Q: The target is a pyridoxamine 5'-phosphate oxidase-related FMN-binding protein from Euryarchaeota.

Target sequence: MVKLTDNILEAMGNLKTFYLATASKDGVPNVAPMGAVFVKDPETIWIQDNFMMKTLANVEENPKAALSVYGAGAKGCFQIKADVTVMKSGPELAEMKALIEKMKPGLPGKSLLVLKVTGVYQCMPGPEAGKKLL

Starting minibinder: HLFFEGKNLTKEERHLMLFRSALQKLAQELAESGLDPGSPKYKKQKEIFDKARKEFLDELDEYKKRRR

This is the structural model for those sequences.
Amino acid sequence: MVKLTDNILEAMGNLKTFYLATASKDGVPNVAPMGAVFVKDPETIWIQDNFMMKTLANVEENPKAALSVYGAGAKGCFQIKADVTVMKSGPELAEMKALIEKMKPGLPGKSLLVLKVTGVYQCMPGPEAGKKLL
Amino acid sequence: HLFFEGKNLTKEERHLMLFRSALQKLAQELAESGLDPGSPKYKKQKEIFDKARKEFLDELDEYKKRRR
Repeated sequence: MVKLTDNILEAMGNLKTFYLATASKDGVPNVAPMGAVFVKDPETIWIQDNFMMKTLANVEENPKAALSVYGAGAKGCFQIKADVTVMKSGPELAEMKALIEKMKPGLPGKSLLVLKVTGVYQCMPGPEAGKKLL
Repeated sequence: HLFFEGKNLTKEERHLMLFRSALQKLAQELAESGLDPGSPKYKKQKEIFDKARKEFLDELDEYKKRRR
């Protein structure tokens, strides 16, 4: 199990928008902006599916993703790779929907993408670009 | 951070971590909204955030009491 370190968790907490990369079984890539990205625990990231189309189709047939952690407010640049589980019912989805309803009522919350972290890579330019950090 | 540092987290600790993550997101959305702080929309969002934050702090306090 790969456990996100405090510096990465801090970067994620300061970042509004993430970019999630997925691919079809044939390897056709997709990238989409994601705002509803939450840290469930240091090994697990939750992403609420309100309006996903191609991303959802991709992870259902090819359950892997990469999440970009870079932008204004983040200190550093990281790529988080993960295995994805899609939950369309059950207690995890119910927990996420209950929290979101408190804060932003009326979102569909069709499913929950559960990302189990498998690795983290350096994305800052320099001699360590692309290095596996975790 | 000493919140849940270096442990296998319980279900309750994972829930609290998720709740904190959601509050951080809501705080960022309010800060970057572009809404005038005196506007009704800003005040409504601020009220939602403050209520959720109070609920989180109450849950965190109850968690701490059970532990010490």

All structures and binding effects here are computed, not measured, and may be mistaken.

What comes of the first round, with tyrosine in place of the binder's Met17 and asparagine in place of Ala52?

A: The variant ranks worse, so the starting sequence remains the working design. Tyr17 keeps methionine's contacts with target Asp41 and Pro42 but loses Lys40, while Asn52 meets target Met103 as alanine does. Binder Arg14 also leaves target Lys40, and binder His15 loses its hydrogen bond to target Glu95, which may contribute.

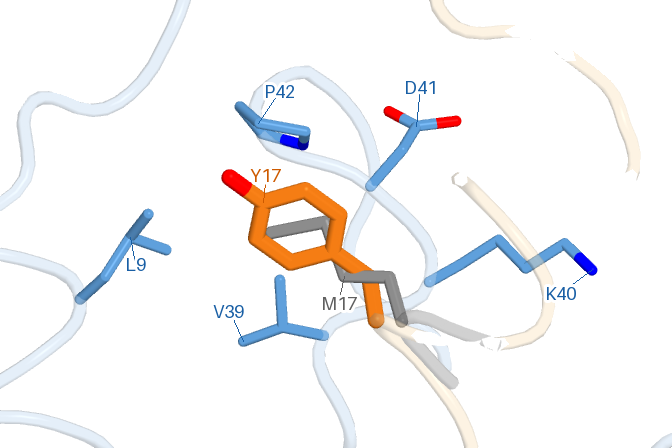
Tyrosine in place of Met17 near target Lys40, Asp41 and Pro42, with the old side chain gray, the new orange and the target blue. Throughout, dashed lines are the polar contacts of just the one model drawn; the discussion ignores those that don't recur across predictions.

Q: What about glutamate in place of Lys7 and lysine in place of Glu55?

A: Predicted binding is far weaker, and the binder cannot be placed reliably. Its Lys7 only grazes target Lys3, but its Glu55 forms a salt bridge with target Lys102. Turning that attraction into repulsion is a plausible cause, though the edits are not separated.

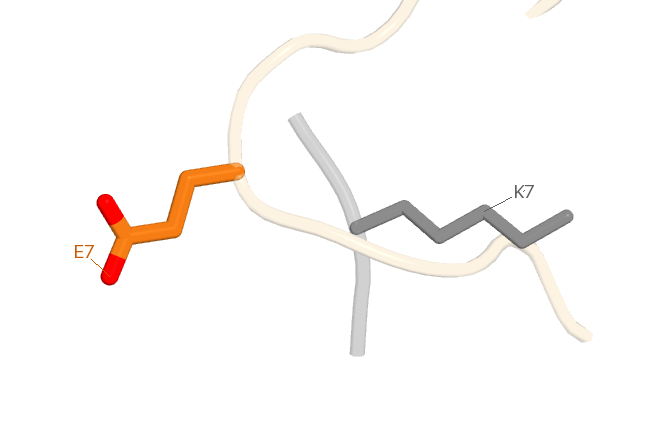
Glutamate in place of Lys7, overlaid on the earlier pose.

Q: And glutamine in place of Phe19, with tryptophan in place of Ala52?

A: This ranks about the same, and the working design stays. Phe19 lies against target Leu99 and Met103, whereas Gln19 hardly reaches Leu99. Trp52, on the binder's second helix, covers both of those target residues and Lys102, so one aromatic ring may compensate for losing the other.

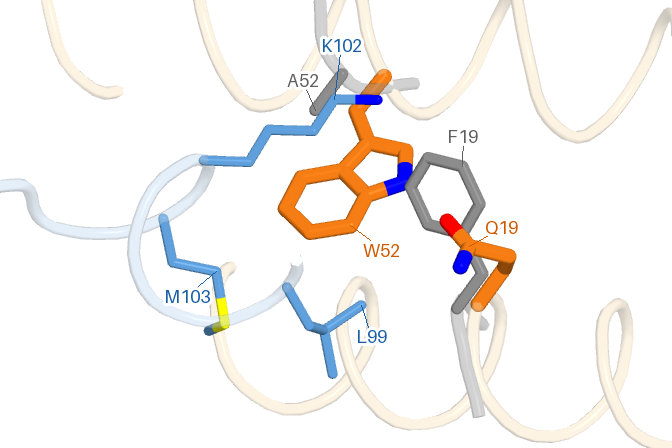
Tryptophan in place of Ala52 and glutamine in place of Phe19, with target Leu99, Lys102 and Met103.

Q: How does a round fare with methionine in place of Arg14, tyrosine in place of Ser21 and methionine in place of Gln28?

A: It ranks far worse, with no dependable pose. The edits replace three polar partners: Arg14 pairs with target Asp41, while Ser21 and Gln28 hydrogen-bond to the target backbone at Val39 and Asn14, respectively. Serine also sits against target Phe38, where a tyrosine ring may lack room.

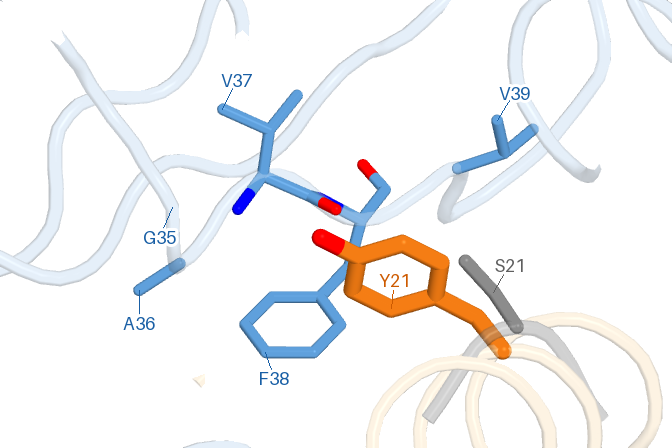
Tyrosine in place of Ser21, overlaid on the earlier pose beside target Val37, Phe38 and Val39.

Q: What follows from valine in place of Leu9, methionine in place of Phe19 and alanine in place of Ile48?

A: The binder is predicted to bind far worse, and its position becomes uncertain. Leu9 is marginal to the interface, but Phe19 and Ile48 both touch target Met103. Changing them together may thin the hydrophobic cover around that methionine.

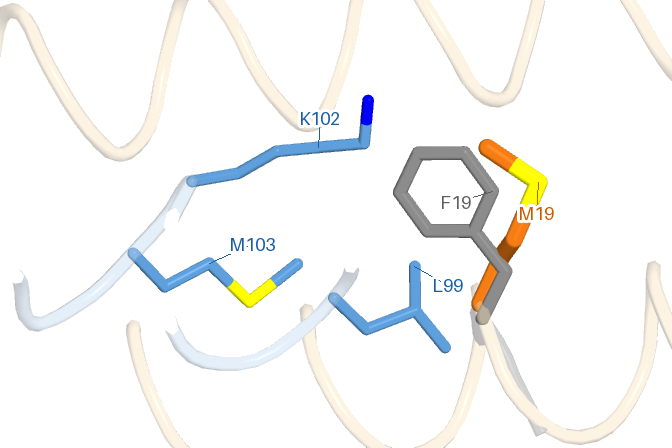
Methionine in place of Phe19, overlaid on the earlier pose beside target Leu99, Lys102 and Met103.

Q: Suppose the binder has lysine in place of Phe19 and glutamine in place of Lys25?

A: Predicted binding is weaker, and the binder sits differently. Lys25 normally hydrogen-bonds to the target backbone at Lys16 and Gly35; Gln25 bonds at Pro33 and Phe51 instead. Lys19 meets target Pro105, away from phenylalanine's Leu99 and Met103. Either lost anchor could account for the move.

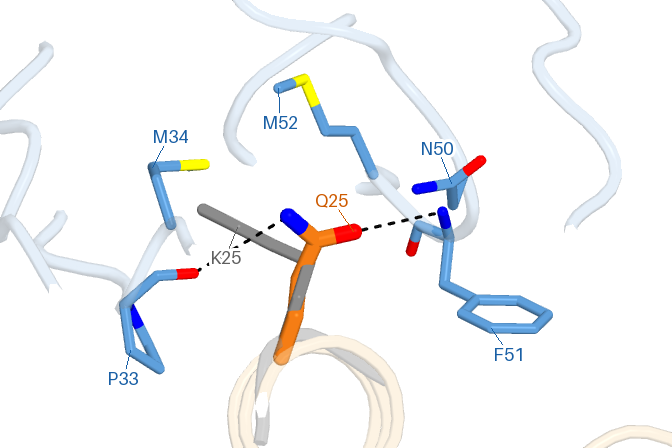
Glutamine in place of Lys25 near target Pro33 and Phe51, with the old binder overlaid on the new pose.

Q: What of leucine in place of Phe3 and phenylalanine in place of Leu18?

A: This ranks better and becomes the working design. Binder Phe18 keeps leucine's contacts with target Lys40, Trp46, Glu95, Met96 and Leu99, and also reaches Phe38 and Ile100. The ring probably fills this largely hydrophobic pocket more fully. Position 3 has no lasting contact either way, but neighbouring Leu2 gains a backbone hydrogen bond to target Asp6, so both edits may matter.

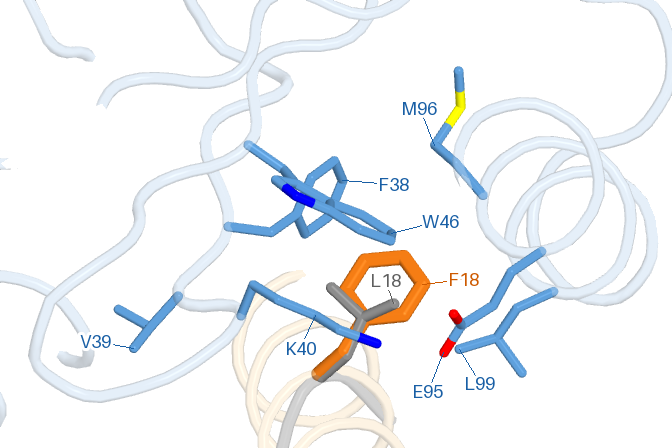
Phenylalanine in place of Leu18 among target Phe38, Trp46, Met96 and Leu99.

Q: And serine in place of His1, with tyrosine in place of Met17?

A: Predicted binding is stronger, and both edits carry forward. Ser1 gives up a backbone hydrogen bond to target Asp6, and Tyr17 rests on target Asp41 and Pro42 just as methionine does. Binder Gly6 gains a backbone bond to target Lys3, while binder Gln28 loses its bond to target Asn14. These exchanges do not clearly explain the gain.

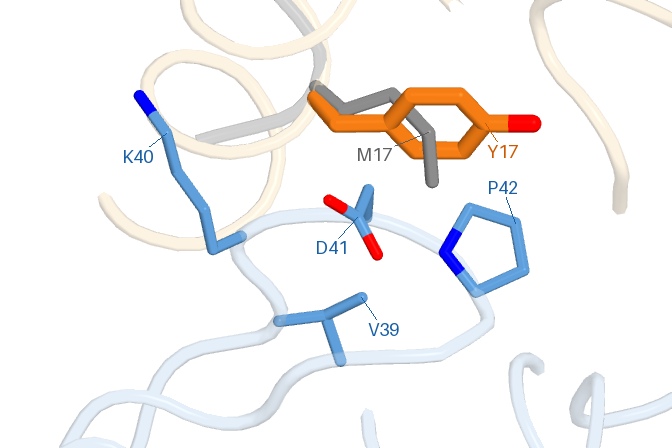
Tyrosine in place of Met17 beside target Lys40, Asp41 and Pro42.

Q: What happens with tyrosine in place of Leu2 and lysine in place of Glu5?

A: The ranking is essentially unchanged, and neither edit is kept. Tyr2 still touches target Pro42, adds Lys3 and Leu9, and hydrogen-bonds to the backbone of Leu4, but the bond to Asp6 goes. Binder Gly6 loses its bond too, so gains and losses may cancel. Position 5 makes no steady contact in either form.

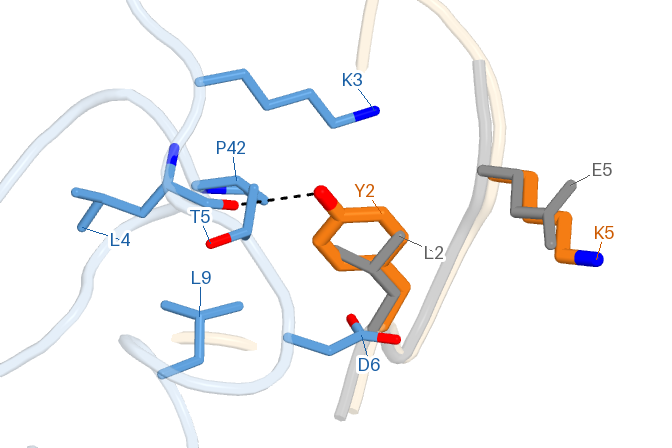
Tyrosine in place of Leu2 and lysine in place of Glu5, with target Lys3, Leu4, Leu9 and Pro42.

Q: How about valine in place of Ser21, isoleucine in place of Leu23 and glutamine in place of Glu29?

A: That round ranks far worse and yields no trustworthy pose. Valine lacks serine's hydroxyl for bonding to target Val39, isoleucine reshapes a side chain touching target Met103, and glutamine cannot keep the salt bridge to target Lys104. Any of these could contribute.

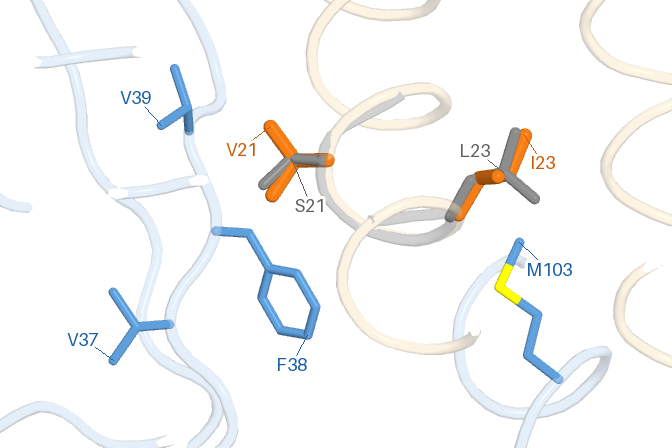
Valine in place of Ser21 and isoleucine in place of Leu23, overlaid on the earlier pose with target Phe38, Val39 and Met103.

Q: And tryptophan in place of Arg14, leucine in place of Ser21 and asparagine in place of Glu29?

A: Again predicted binding is far weaker, with the placement unresolved. The binder gives up the charges that pair with target Asp41 and Lys104, and puts a larger, nonpolar group where serine meets the target backbone. Crowding there may compound the lost salt bridges.

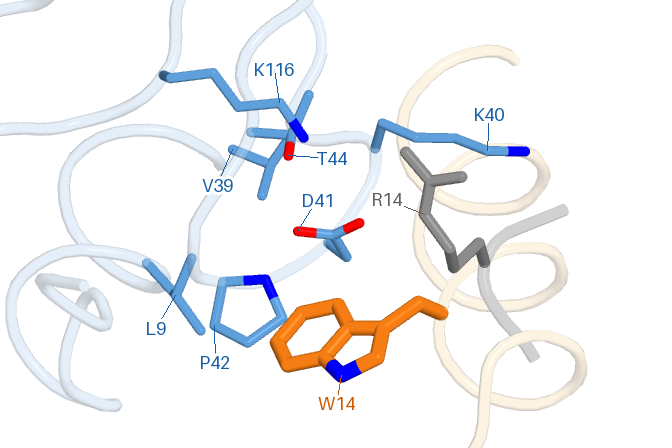
Tryptophan in place of Arg14 near target Lys40, Asp41 and Lys116.

Q: What do valine in place of Lys25 and leucine in place of Ile48 do?

A: The variant is predicted to bind worse. Val25 still touches target Phe38, but has no amino group to donate lysine's hydrogen bonds to the backbone of target Leu15, Lys16 and Gly35. Leu48 only brushes target Met103, which isoleucine sits against. Both losses could count.

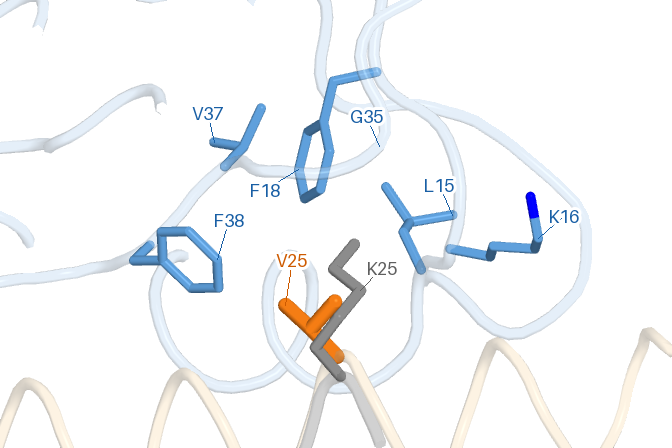
Valine in place of Lys25 near target Leu15, Lys16, Gly35 and Phe38.

Q: What about glutamine in place of Glu13, asparagine in place of Ala52 and asparagine in place of Arg67?

A: Together they rank better, giving a new working design. Asn52 settles against target Met103, which alanine scarcely reaches at this stage. Positions 13 and 67 have no steady target contact before or after, so the contacts offer only a partial explanation. Tyr17 and Asn52, which rank worse as a pair in the first round, are now both present, suggesting that the surrounding sequence matters.

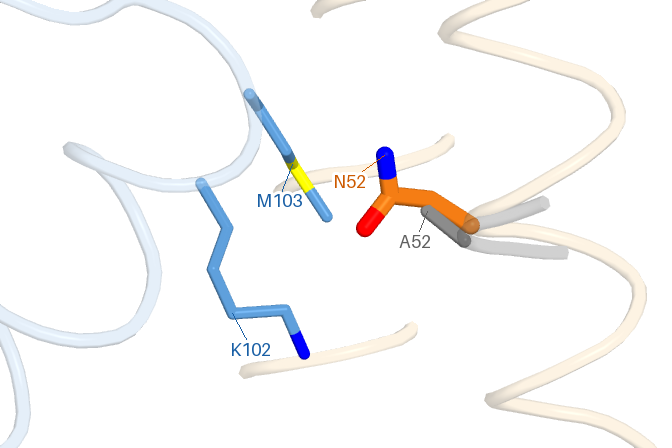
Asparagine in place of Ala52 beside target Lys102 and Met103.

Q: How does the binder fare with tyrosine in place of Leu2, tryptophan in place of Tyr17 and glutamine in place of Lys25?

A: It ranks far worse and docks differently. Tyr2 moves to target Leu9 and Val39, and Trp17 lies by target Lys16 and Gly35, away from Asp41 and Pro42. Gln25 bonds to the target backbone at Asn50 and Phe51. The earlier Gln25 variant also moves, which suggests lysine helps fix the pose.

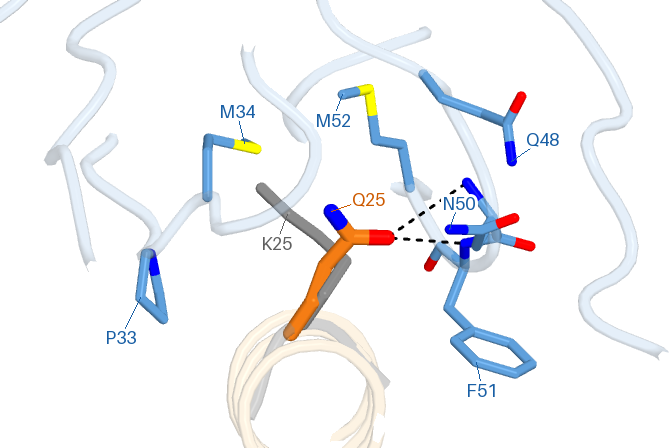
Glutamine in place of Lys25 near target Asn50 and Phe51, with the old binder overlaid on the new pose.

Q: And with glutamine in place of the binder's Phe18, leucine in place of Phe19 and serine in place of Leu23?

A: Predicted binding is far weaker, and no reliable arrangement emerges. Phe18 occupies the pocket by target Trp46, while Phe19 and Leu23 cover target Met103. Smaller or polar replacements probably remove too much of the hydrophobic core of the interface.

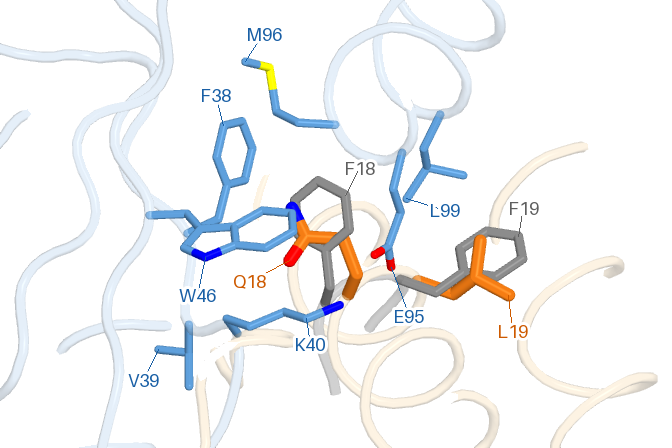
Glutamine in place of Phe18 and leucine in place of Phe19, overlaid on the earlier pose with target Phe38, Trp46 and Leu99.

Q: What results from methionine in place of His15 and glutamate in place of Lys25?

A: This pair ranks far worse, in another pose. Met15 lacks histidine's hydrogen bond to target Glu95 and only skims Met103. Glu25 ends up at target Pro33 and Phe51, near the like charge of Asp49. A carboxylate cannot donate lysine's hydrogen bonds, which may explain the shift.

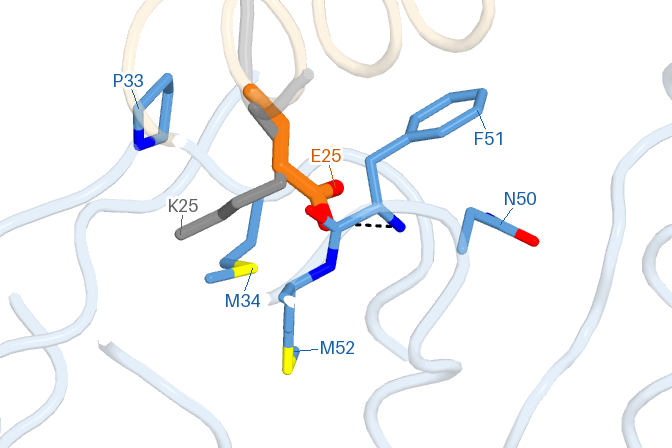
Glutamate in place of Lys25 near target Pro33 and Phe51, with the old binder overlaid on the new pose.

Q: What about phenylalanine in place of both Leu2 and Tyr17, with leucine in place of Phe18?

A: The design is predicted to bind far worse. Phe2 touches target Asp6, Leu9 and Pro42 but loses the backbone bond to Asp6. Phe17 adds target Leu9, Val39 and Lys40, while Leu18 falls short of target Ile100. Poorer filling of the pocket would fit the earlier gain with Phe18, though these modest changes hardly explain so large a drop.

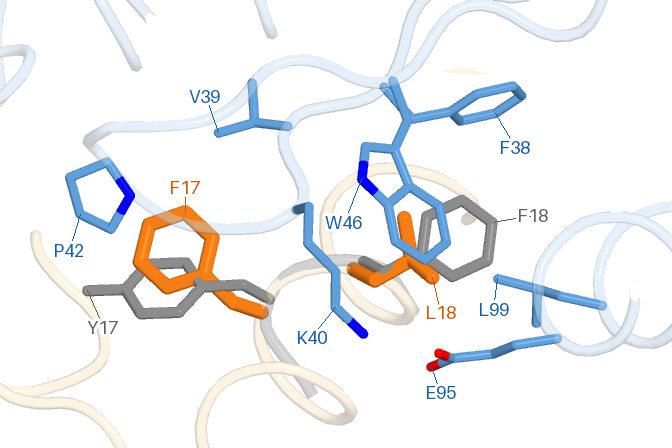
Leucine in place of Phe18 and phenylalanine in place of Tyr17, with target Phe38, Pro42, Trp46 and Leu99.

Q: And asparagine in place of Ser21, histidine in place of Glu32 and glutamine in place of Glu55?

A: Predicted binding is far weaker here too. Asn21 keeps the hydrogen bond to target Val39 but loses serine's close fit against Phe38 and Val39. His32 makes only glancing contact with target Lys16, and Gln55 loses the salt bridge to target Lys102. Removing two acids beside lysines probably adds to the cost.

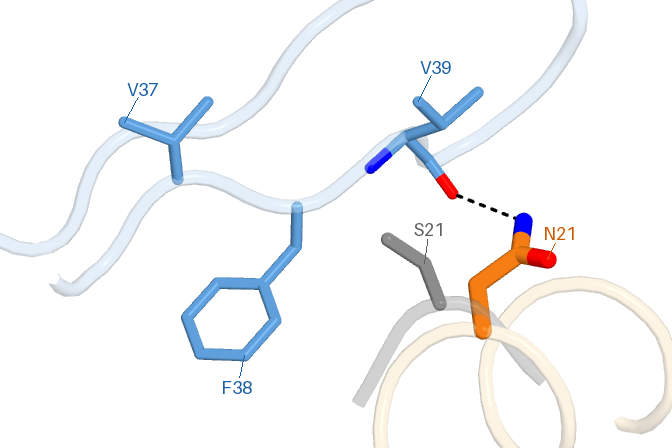
Asparagine in place of Ser21 beside target Val37, Phe38 and Val39.

Q: What comes of lysine in place of Arg14 and leucine in place of Gln28?

A: They rank about level with the working design, which stays. Lys14 preserves the salt bridge to target Asp41 without arginine's close approach to target Lys116. Leu28 still touches target Asn14 and Leu15, though not Lys16. Either positive side chain seems to serve at position 14.

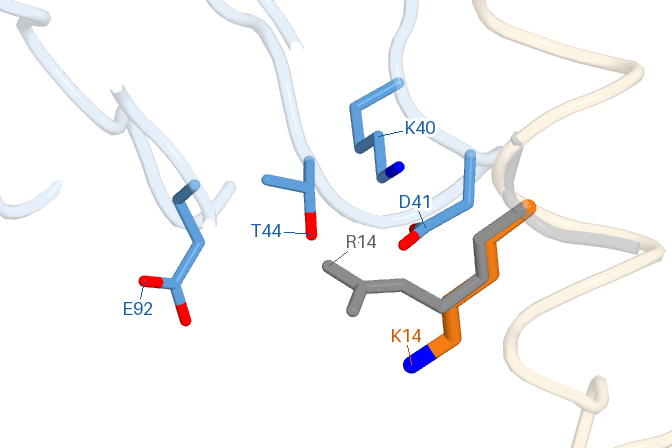
Lysine in place of Arg14 beside target Lys40 and Asp41.

Q: Which design ranks best overall?

A: The working design from round thirteen, which is predicted to bind far better than the start. It carries the new residues Ser1, Leu3, Gln13, Tyr17, Phe18, Asn52 and Asn67, and its interface is modelled with confidence.

Final sequence: SLLFEGKNLTKEQRHLYFFRSALQKLAQELAESGLDPGSPKYKKQKEIFDKNRKEFLDELDEYKKRNR

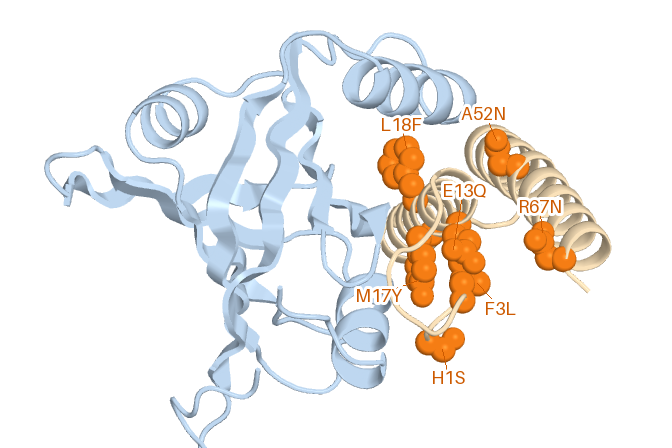
The final complex, with the target pale blue, the binder pale orange and side chains that differ from the start as orange spheres.

Q: What does this target want from a binder?

A: The predictions favor a helix with a hydrophobic centre and well-placed polar anchors, although every round combines edits, so individual roles are inferred. At the centre, they favor phenylalanine at binder position 18, in the pocket lined by target Phe38, Trp46, Met96, Leu99 and Ile100. Binder Phe19, Ala22, Leu23, Leu26 and Ile48 supply nonpolar cover for target Met103, with Asn52 alongside.

For anchors, they favor a small serine at 21 against the backbone of target Val39, and lysine at 25 donating hydrogen bonds to the backbone of target Lys16 and Gly35. Around the rim, a positive residue at 14 meets target Asp41, and glutamates at 29 and 55 meet target Lys104 and Lys102. Binder position 28 appears more tolerant.

The predictions argue against larger side chains at 21, replacing Lys25, shrinking the hydrophobic cover without compensation, and neutralizing or reversing the acids that face the target's lysines.